# Side-chain changes in a minibinder for a Streptomyces DUF1877 protein

The target is a DUF1877 domain-containing protein from Streptomyces.

Target sequence: MDMTLRRISAADADKGFRYVVSGFSGERSGVESECFLGREWEVLEQILLAQGPEEISELPITMGDLLGDDDLGTACFYLPPDEVAVAARFLVSVDTARSVAEHADEIARTFRHGDIPAGYLEILGRYLEKVRDLYAAAAQAGEGVAKLVQG

Starting binder: EELEDLQRELVRRFFRFFRDLFRGRRRDPTREELDDDLRREVRELRESSGDMSEEEAEALFLRFRSFFHKLLFVNQQ

Co-folded model of the target and the binder:
């Protein structure tokens, strides 16, 4: 199950599931307004959960209102602007490299023989930086964050 | 209308259990793992809220089961 985040105004979110989903680029690298997390959304969530109270630390990735879903394995969630502002402030407080390093033992247990692939922790840190930057931009613009989930 | 608002709030809460189900794993859950975990989450929600009948809990389980089966398994090979 893959996840992509995209900043979007509340007005555009009110146009509904199909409109919002059509706004996603479909590119894995994402564009300026998007953050592709792929399958890494779960480990990124676990890292963030260690950095603050659950009701705040779960806002960036897994929280949101369901905009809709289809029969093709797609769902989209929306975090409204007021909760995006809370998430953005939380994410500023997170030391991305240190938070990943603190979670390294748990990450290693998910790999065969405990061998973390070279560069993997740095990749996770870069994902967290992209999430922080997306939320900062959304908060400054008074926008929410759409969360596209694809099975 | 009030039922729809309750269901929306409960969907926000139940999206969390993917986090818990995937924790420590690098694969999607099986259908059995999902169903078992979803029943447990619905049971816990019913116990914590106190307002949900067994019939409402079963209806919620079946609705979320259908939702997550479509999301996770419609494209499975």
């Amino acid at each position: 199950m893959d996840m992509t985040l995209r900043r979007i105004s509340a007005a555009d979110a009110d146009k509904g599931f199909r409109y919002v989903v059509s706004g996603f680029s479909g590119e894995r690298s994402g564009v300026e307004s998007e953050c592709f997390l792929g399958r890494e959304w779960e480990v990124l969530e676990q890292i963030l959960l260690a950095q603050g109270p659950e009701e705040i630390s779960e806002l960036p990735i897994t929280m949101g209102d369901l905009l809709g879903d289809d029969d093709l394995g797609t769902a989209c969630f929306y975090l409204p602007p007021d909760e995006v502002a809370v998430a953005a402030r939380f994410l500023v407080s997170v030391d991305t490299a240190r938070s990943v390093a603190e979670h390294a033992d748990e990450i290693a247990r998910t790999f065969r023989h405990g061998d973390i692939p070279a560069g993997y922790l740095e990749i996770l840190g870069r994902y967290l930086e992209k999430v922080r930057d997306l939320y900062a931009a959304a908060a400054q613009a008074g926008e929410g964050v759409a969360k596209l989930v694809q099975g | 209308e009030e039922l729809e608002d309750l269901q929306r709030e409960l969907v926000r809460r139940f999206f969390r259990f993917f986090r818990d189900l995937f924790r420590g794993r690098r694969r999607d859950p099986t259908r059995e793992e999902l169903d078992d975990d979803l029943r447990r989450e619905v049971r816990e929600l019913r116990e914590s809220s106190g307002d949900m009948s067994e019939e409402e809990a079963e209806a919620l389980f079946l609705r979320f089961r259908s939702f997550f089966h479509k999301l996770l398994f419609v494209n499975q090979q």

Every structure and outcome here is a model's prediction, and none has been measured in an experiment.

## Helix 1 and helix 3 contacts

The first mutant combines F15Y, R16Q, R19K and G24A. The binder's Phe15 rests against the target's Met3, Thr62, Phe77 and Val149. Its Arg16 and Arg19 form salt bridges to target glutamates, and Gly24 makes little contact. Against the parent sequence, these replacements are predicted to leave a poorer binder. No reliable pose emerges, so burying a hydroxyl and disturbing the salt bridges are only possible causes.

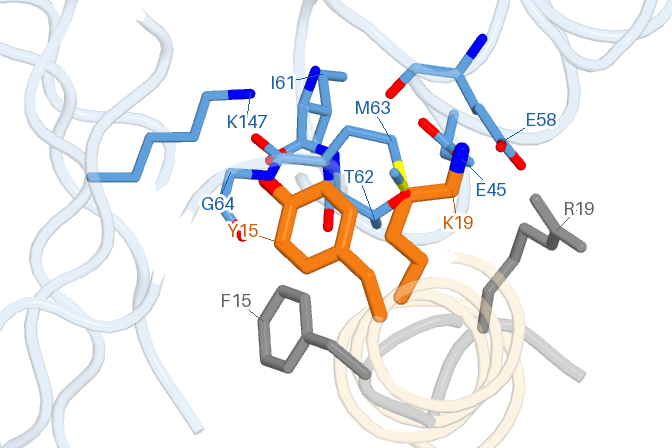
R19K and F15Y laid onto the parent pose near target Glu45, Glu58 and Thr62, with old side chains gray, new ones orange and target residues blue. Each close-up shows one of several predicted models, with close polar atoms joined by dashes; the text goes by what most predictions agree on, which may be fewer bonds.

Next come R16F, R23N, L72K and N75H. The original side chains meet, respectively, the target's Glu58, Gln46, Met1 and Leu72 backbone. If these replacements were made, binding would be expected to suffer. The complex cannot be placed with confidence, perhaps because a charge pair and a nonpolar contact are disrupted together.

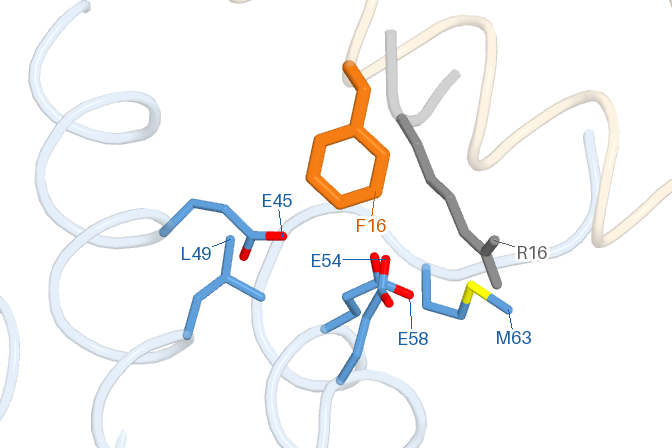
R16F near target Glu54, Glu58 and Met63.

R12D and L71S alter both contacting helices. The binder's Arg12 pairs with target Asp65 and Glu83, while its Leu71 lies against target Met1, Gly73, Thr74 and Val149. This mutant is predicted to bind worse, and its pose is uncertain. Aspartate would face like charges, and serine would cover little of the surface that leucine buries.

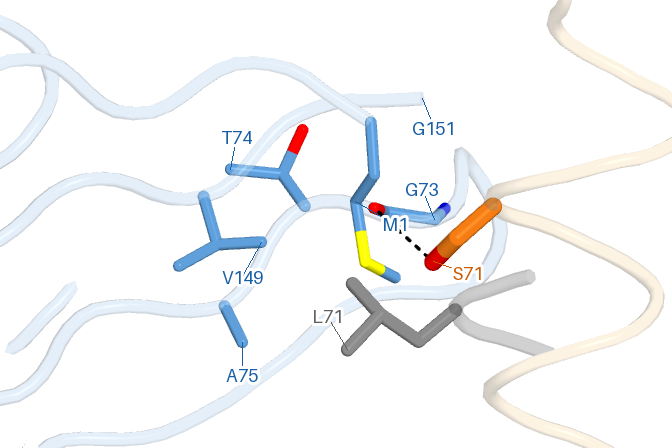
L71S near target Met1, Thr74 and Val149.

V11I, R26M and K70L replace residues that touch, in order, the target's Leu66, its Thr110 and Phe111, and its Asp71. The computed outcome is negative for binding, with no dependable pose. Removing positive charge beside an acidic target may contribute.

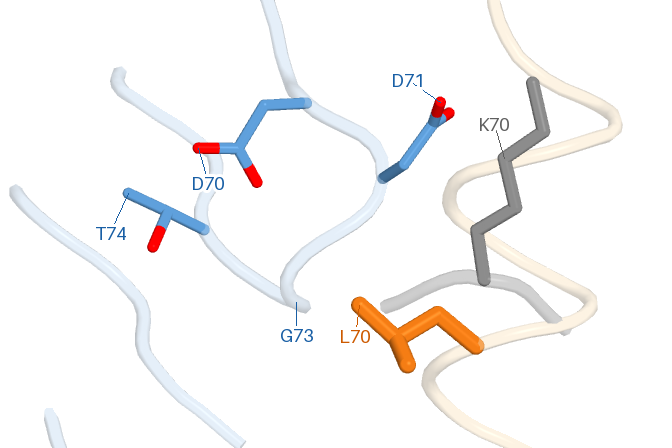
K70L near target Asp70 and Asp71.

F67V changes a helix 3 residue that leans on the target's Leu66, Asp69 and Ala75. The mutant gives a large predicted affinity gain and becomes the parent sequence. Valine still reaches Leu66 and Asp69, but the whole binder shifts. Its Arg8 now lies against target Met63 and Gly64, and its Val11 meets target Phe77, while Arg12 and Arg16 give up their earlier salt bridges. The bulky ring may have kept the helices from settling into a better fit.

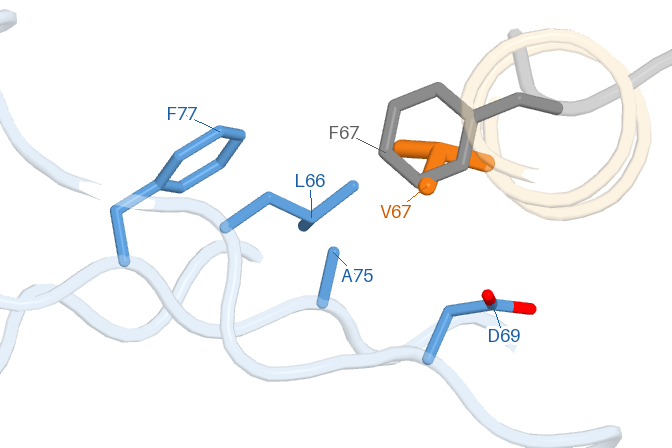
F67V near target Leu66, Asp69 and Ala75.

## The arginines and aromatic rings of helix 1

The next mutant carries Q7N, R8A, F18Y and N75I. The binder's Arg8 now pairs with target Asp65 and Glu83, and its Phe18 touches target Met1 and Trp41. Gln7 and Asn75 only graze the target. These replacements are expected to weaken the complex greatly, and no trustworthy pose remains. Losing the Arg8 salt bridges is a plausible cause, though it is not tested alone.

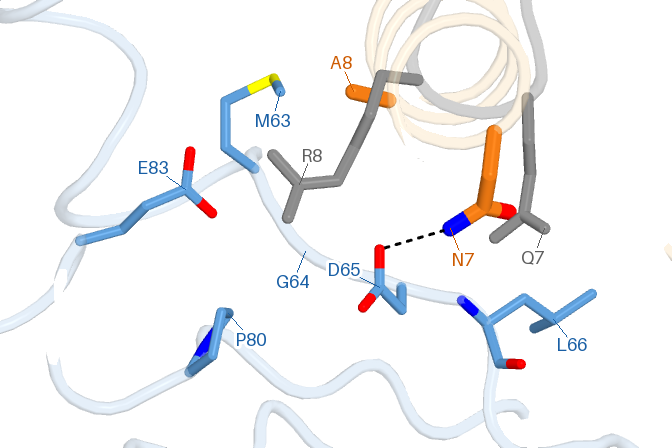
R8A and Q7N near target Met63, Asp65 and Glu83.

R16H replaces an arginine that now pairs with the target's Glu54. The prediction is a poorer binder than the parent sequence. Histidine holds no lasting contact, probably because it is shorter and mostly uncharged at neutral pH.

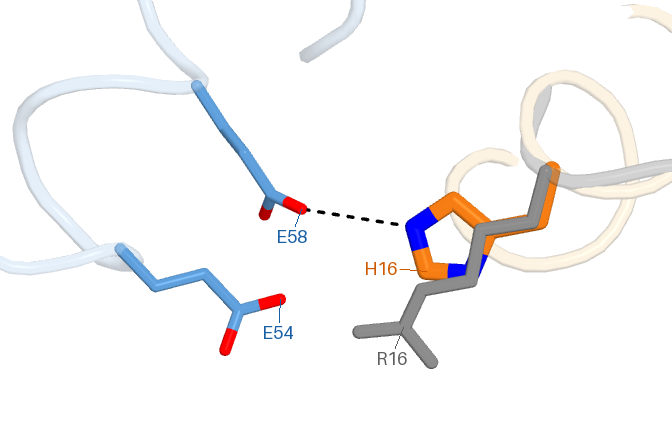
R16H near target Glu54 and Glu58.

L10I, F18L, S66N and V67I arrive together. The binder's Leu10 has no regular partner, Phe18 meets target Met1 and Trp41, Ser66 hydrogen-bonds to target Asp69, and Val67 touches target Leu66 and Asp69. With these replacements, modelled binding is compromised. Leu18 and Ile67 keep the old partners, but Asn66 loses the hydrogen bond and the binder's Phe15 leaves target Met1 and Val149. Those losses may outweigh the salt bridges that Arg19 gains.

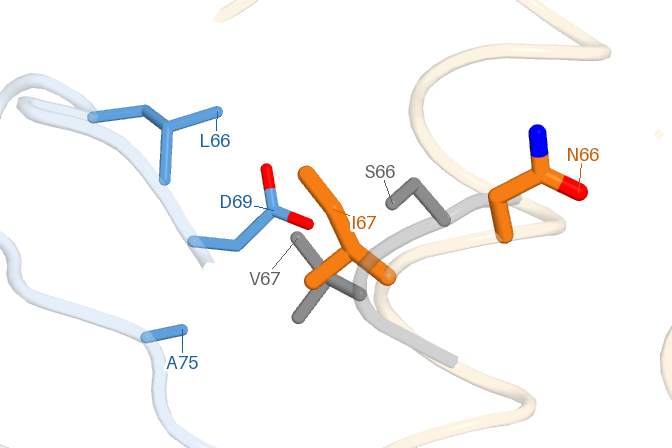
V67I and S66N near target Leu66 and Asp69.

Another mutant combines F14M, R16Y, F18L and K70N. The original residues contact, in order, the target's Phe77, its Glu54, its Met1 and Trp41, and its acidic run from Asp69 to Asp71. This mutant is predicted to bind less well. Met14 keeps Phe77, but Leu18 loses Trp41, and Tyr16 and Asn70 offer hydrogen bonds in place of salt bridges. Neutral donors may be weak substitutes for positive charge here.

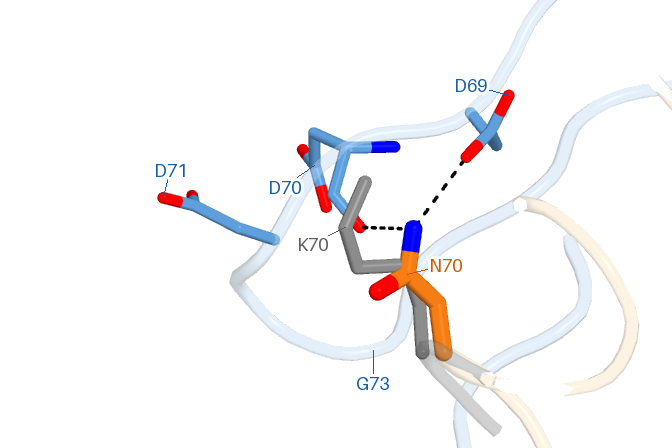
K70N near target Asp69, Asp70 and Asp71.

R8H, F15N, R63N and N75T follow. The binder's Arg8 holds its salt bridges, and Phe15 nestles among target Met1, Met3, Trp41, Thr62, Phe77 and Val149. Binder Arg63 hydrogen-bonds to the backbone of target Leu66, while Asn75 is peripheral. The computed result is strongly negative for binding, with no clear pose. A small amide probably cannot fill the greasy site that the ring occupies, though the other changes may share the blame.

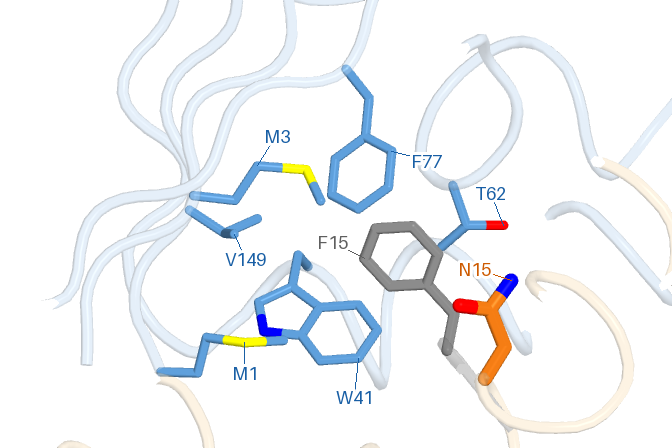
F15N laid onto the parent pose among target Met3, Trp41, Phe77 and Val149.

R16L, F22I and N75H change the binder's salt bridge to target Glu54, its ring against target Met1 and Trp41, and its light contact with target Leu72 and Gly151. The prediction is a loss of affinity. Leu16 and His75 have no stable partners, and Ile22 only brushes the target. The result fits R16H, which also removes that salt bridge.

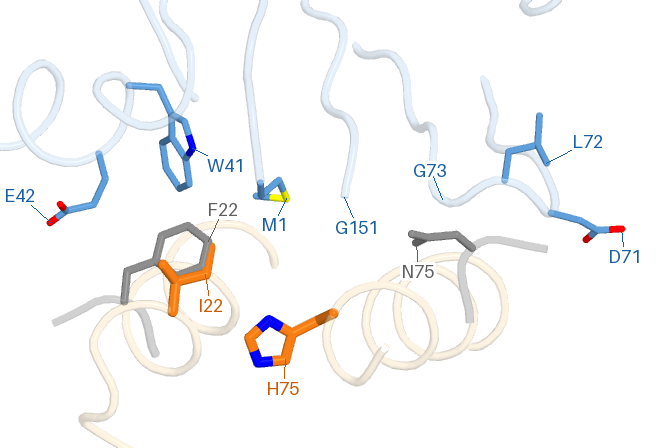
F22I and N75H with target Met1, Trp41, Leu72 and Gly151.

R8L, F15Q, R19H and L71S come next. Binder Arg8 and Phe15 sit as before, Arg19 lies along target Glu42 and Gln46, and Leu71 touches target Met1, Val149 and Gln150. The complex is expected to be much weaker, and its geometry is unresolved. Stripping out charge while making nonpolar anchors polar probably leaves too little to hold it.

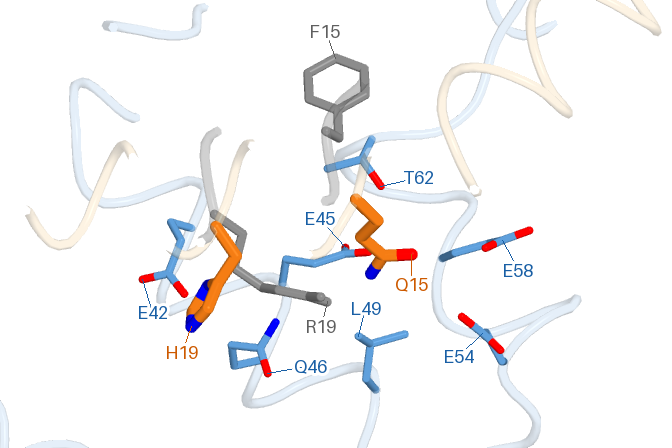
F15Q and R19H laid onto the parent pose near target Glu42, Gln46 and Thr62.

V11S changes a binder residue resting against target Met63 and Phe77. Compared with the parent sequence, it is predicted to make a poorer binder. Serine instead meets target Asp65 and hydrogen-bonds to the backbone of target Leu66. The binder's Arg12 picks up target Asp65 and Glu83, while its Arg8 loses Met63, Gly64 and Glu83. In this setting, that rearrangement seems to cost more than the hydrogen bond returns.

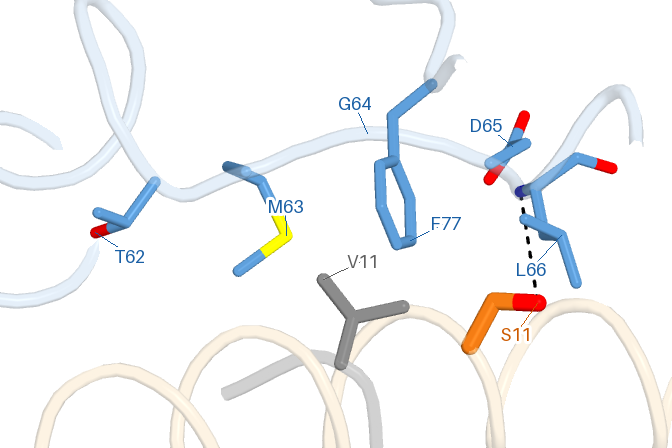
V11S near target Met63, Asp65, Leu66 and Phe77.

## The binder's N-terminus and the Trp41 patch

E1M and E2T replace the binder's opening glutamates, neither of which regularly touches the target. Binding would be expected to improve, and both replacements are carried forward. The new residues stay clear of the target too, so contacts do not explain the result. Less negative charge near an acidic partner is one possibility.

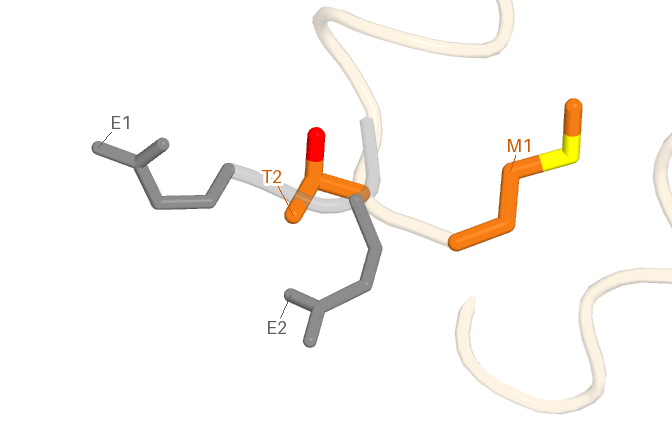
E1M and E2T, with the old binder laid onto the new pose and no target residue close enough to draw.

F18I replaces the binder ring lying against target Met1 and Trp41. This mutant is predicted to bind the target more weakly. Isoleucine keeps both partners, but the binder's Phe14 and Phe15 lose target Met1, and Phe14 also loses Phe77. With these neighbours, the smaller side chain may loosen the nonpolar cluster.

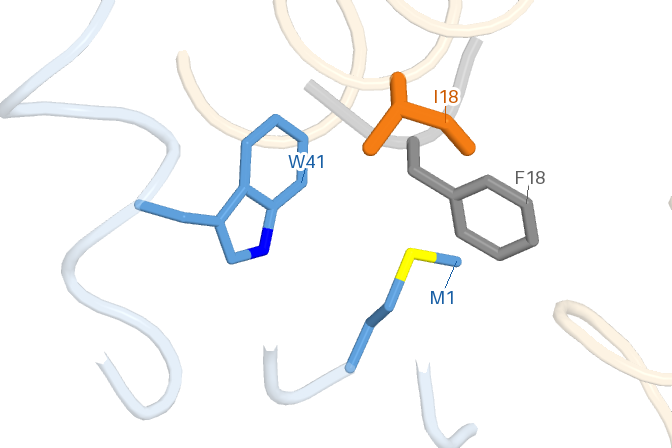
F18I near target Met1 and Trp41.

The next mutant combines F18I with L6V and F22L. The binder's Leu6 is off the interface, Phe18 sits as before, and Phe22 touches target Met1, Arg39 and Trp41. The computed outcome is positive for binding, making this the parent sequence. Ile18 keeps its partners, Leu22 meets target Trp41 and Glu42, and the binder's Arg19 gains Trp41 and a salt bridge to Glu45. Since F18I alone is unfavorable, context evidently matters. Shrinking both rings may let the helix sit better, though L6V could also contribute.

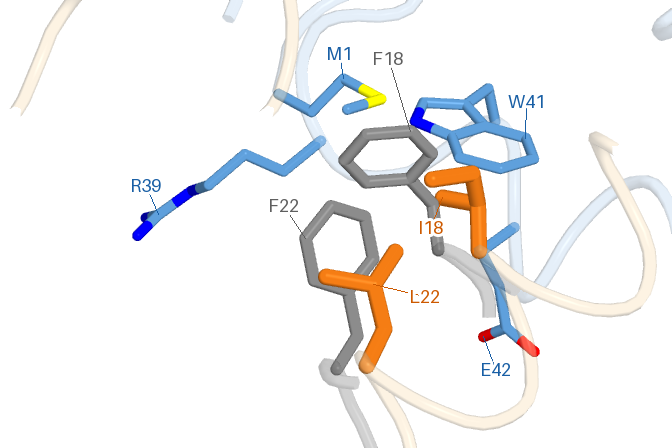
F22L and F18I near target Met1, Trp41 and Glu42.

## The target's acidic patches

R19D and R23E reverse the charges of binder arginines paired with target Glu45 and Glu42, respectively. The prediction is a large affinity loss. Asp19 only skims the target, Glu23 has no persistent contact, and the binder's Leu22 leaves target Trp41. Repulsion from the target's glutamates is the likely reason.

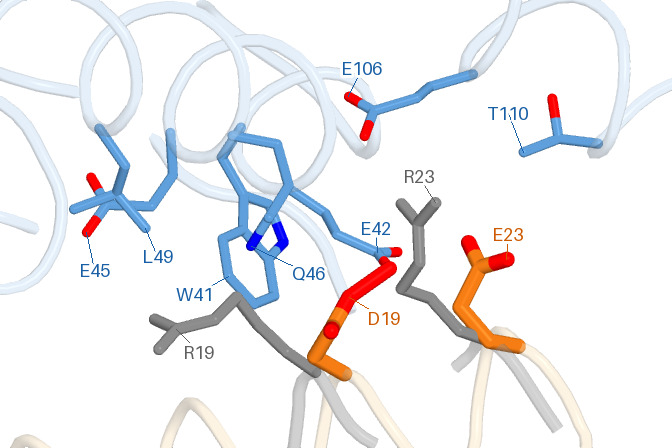
R19D and R23E near target Glu42, Glu45 and Gln46.

E54D, S66G and K70R all lie in helix 3. The binder's Glu54 is away from the target, Ser66 hydrogen-bonds to target Asp69, and Lys70 forms salt bridges with target Asp69 and Asp71. These replacements are expected to weaken the complex. Arg70 keeps the salt bridges, but Gly66 loses the hydrogen bond and the binder's Leu71 slips off target Thr74 and Gln150. Glycine may also make the helix less stable.

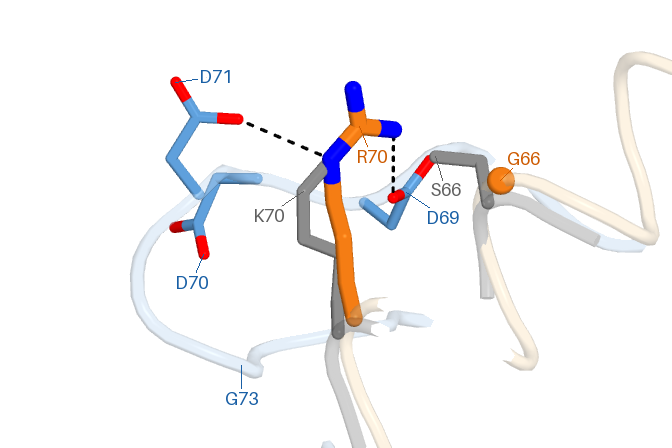
K70R and S66G near target Asp69 and Asp71.

Another mutant carries V11S, F14Q, R31K and K70R. The binder's Val11 touches target Met63 and Phe77, Phe14 also meets Phe77, Arg31 is off the interface, and Lys70 pairs with the same aspartates. Against the parent sequence, this is predicted to be a better binder, and it is kept. Ser11 makes only slight contact, and Gln14 and Lys31 make none consistently. Arg70 pairs with Asp69 and rests against Asp71.

Elsewhere, the binder's Arg12 gains a salt bridge to target Glu54 and its Arg19 settles against target Glu45 and Leu49, although Phe15 loses Met3 and Val149. A better-seated row of arginines may compensate for the lost nonpolar contact. No single replacement earns the credit, and V11S alone was unfavorable in an earlier parent.

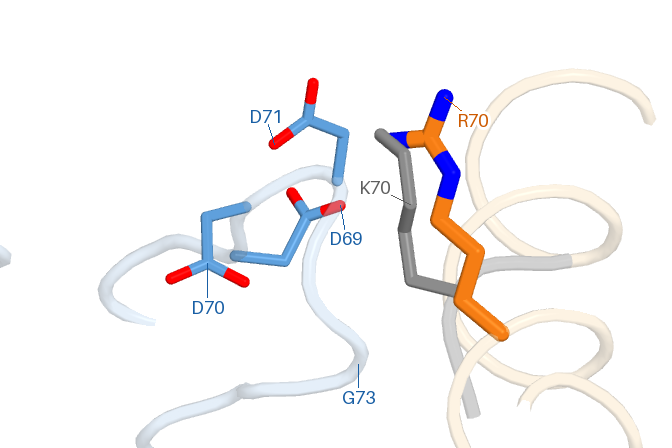
K70R near target Asp69, Asp70 and Asp71.

## What the target wants from a binder

That mutant is the best design overall, with a confidently modelled interface and far better predicted binding than the start. It carries E1M, E2T, L6V, V11S, F14Q, F18I, F22L, R31K, F67V and K70R.

Final binder: MTLEDVQRELSRRQFRFIRDLLRGRRRDPTKEELDDDLRREVRELRESSGDMSEEEAEALFLRFRSVFHRLLFVNQQ

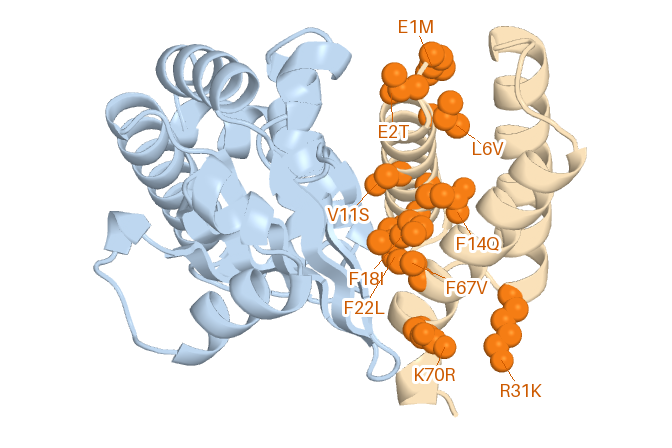
The final complex, with the target pale blue, the binder pale orange and side chains that differ from the start as orange spheres.

The predictions favor long, positively charged side chains facing the target's acids. Binder Arg8 pairs with Asp65 and Glu83, Arg12 with Glu54 and Glu58, Arg16 with Glu54, and Arg19 with Glu45 and Glu58. On helix 3, binder Arg63 and Arg70 both meet target Asp69.

They also favor nonpolar anchors: binder Phe15 against target Trp41, Thr62 and Phe77, and binder Leu71 against target Met1 and Val149. The clearest single gain comes from valine in place of phenylalanine at binder position 67. Medium aliphatic residues are favored at 18 and 22 as a combination, and serine at 11 only alongside other changes.

The predictions argue against acidic residues at binder positions 19 and 23, against losing the charge at 16, and against a bulky ring at 67. Less certainly, because those mutants mix several replacements, they discourage polar residues at 15 and 71 and the removal of Arg8 or Ser66.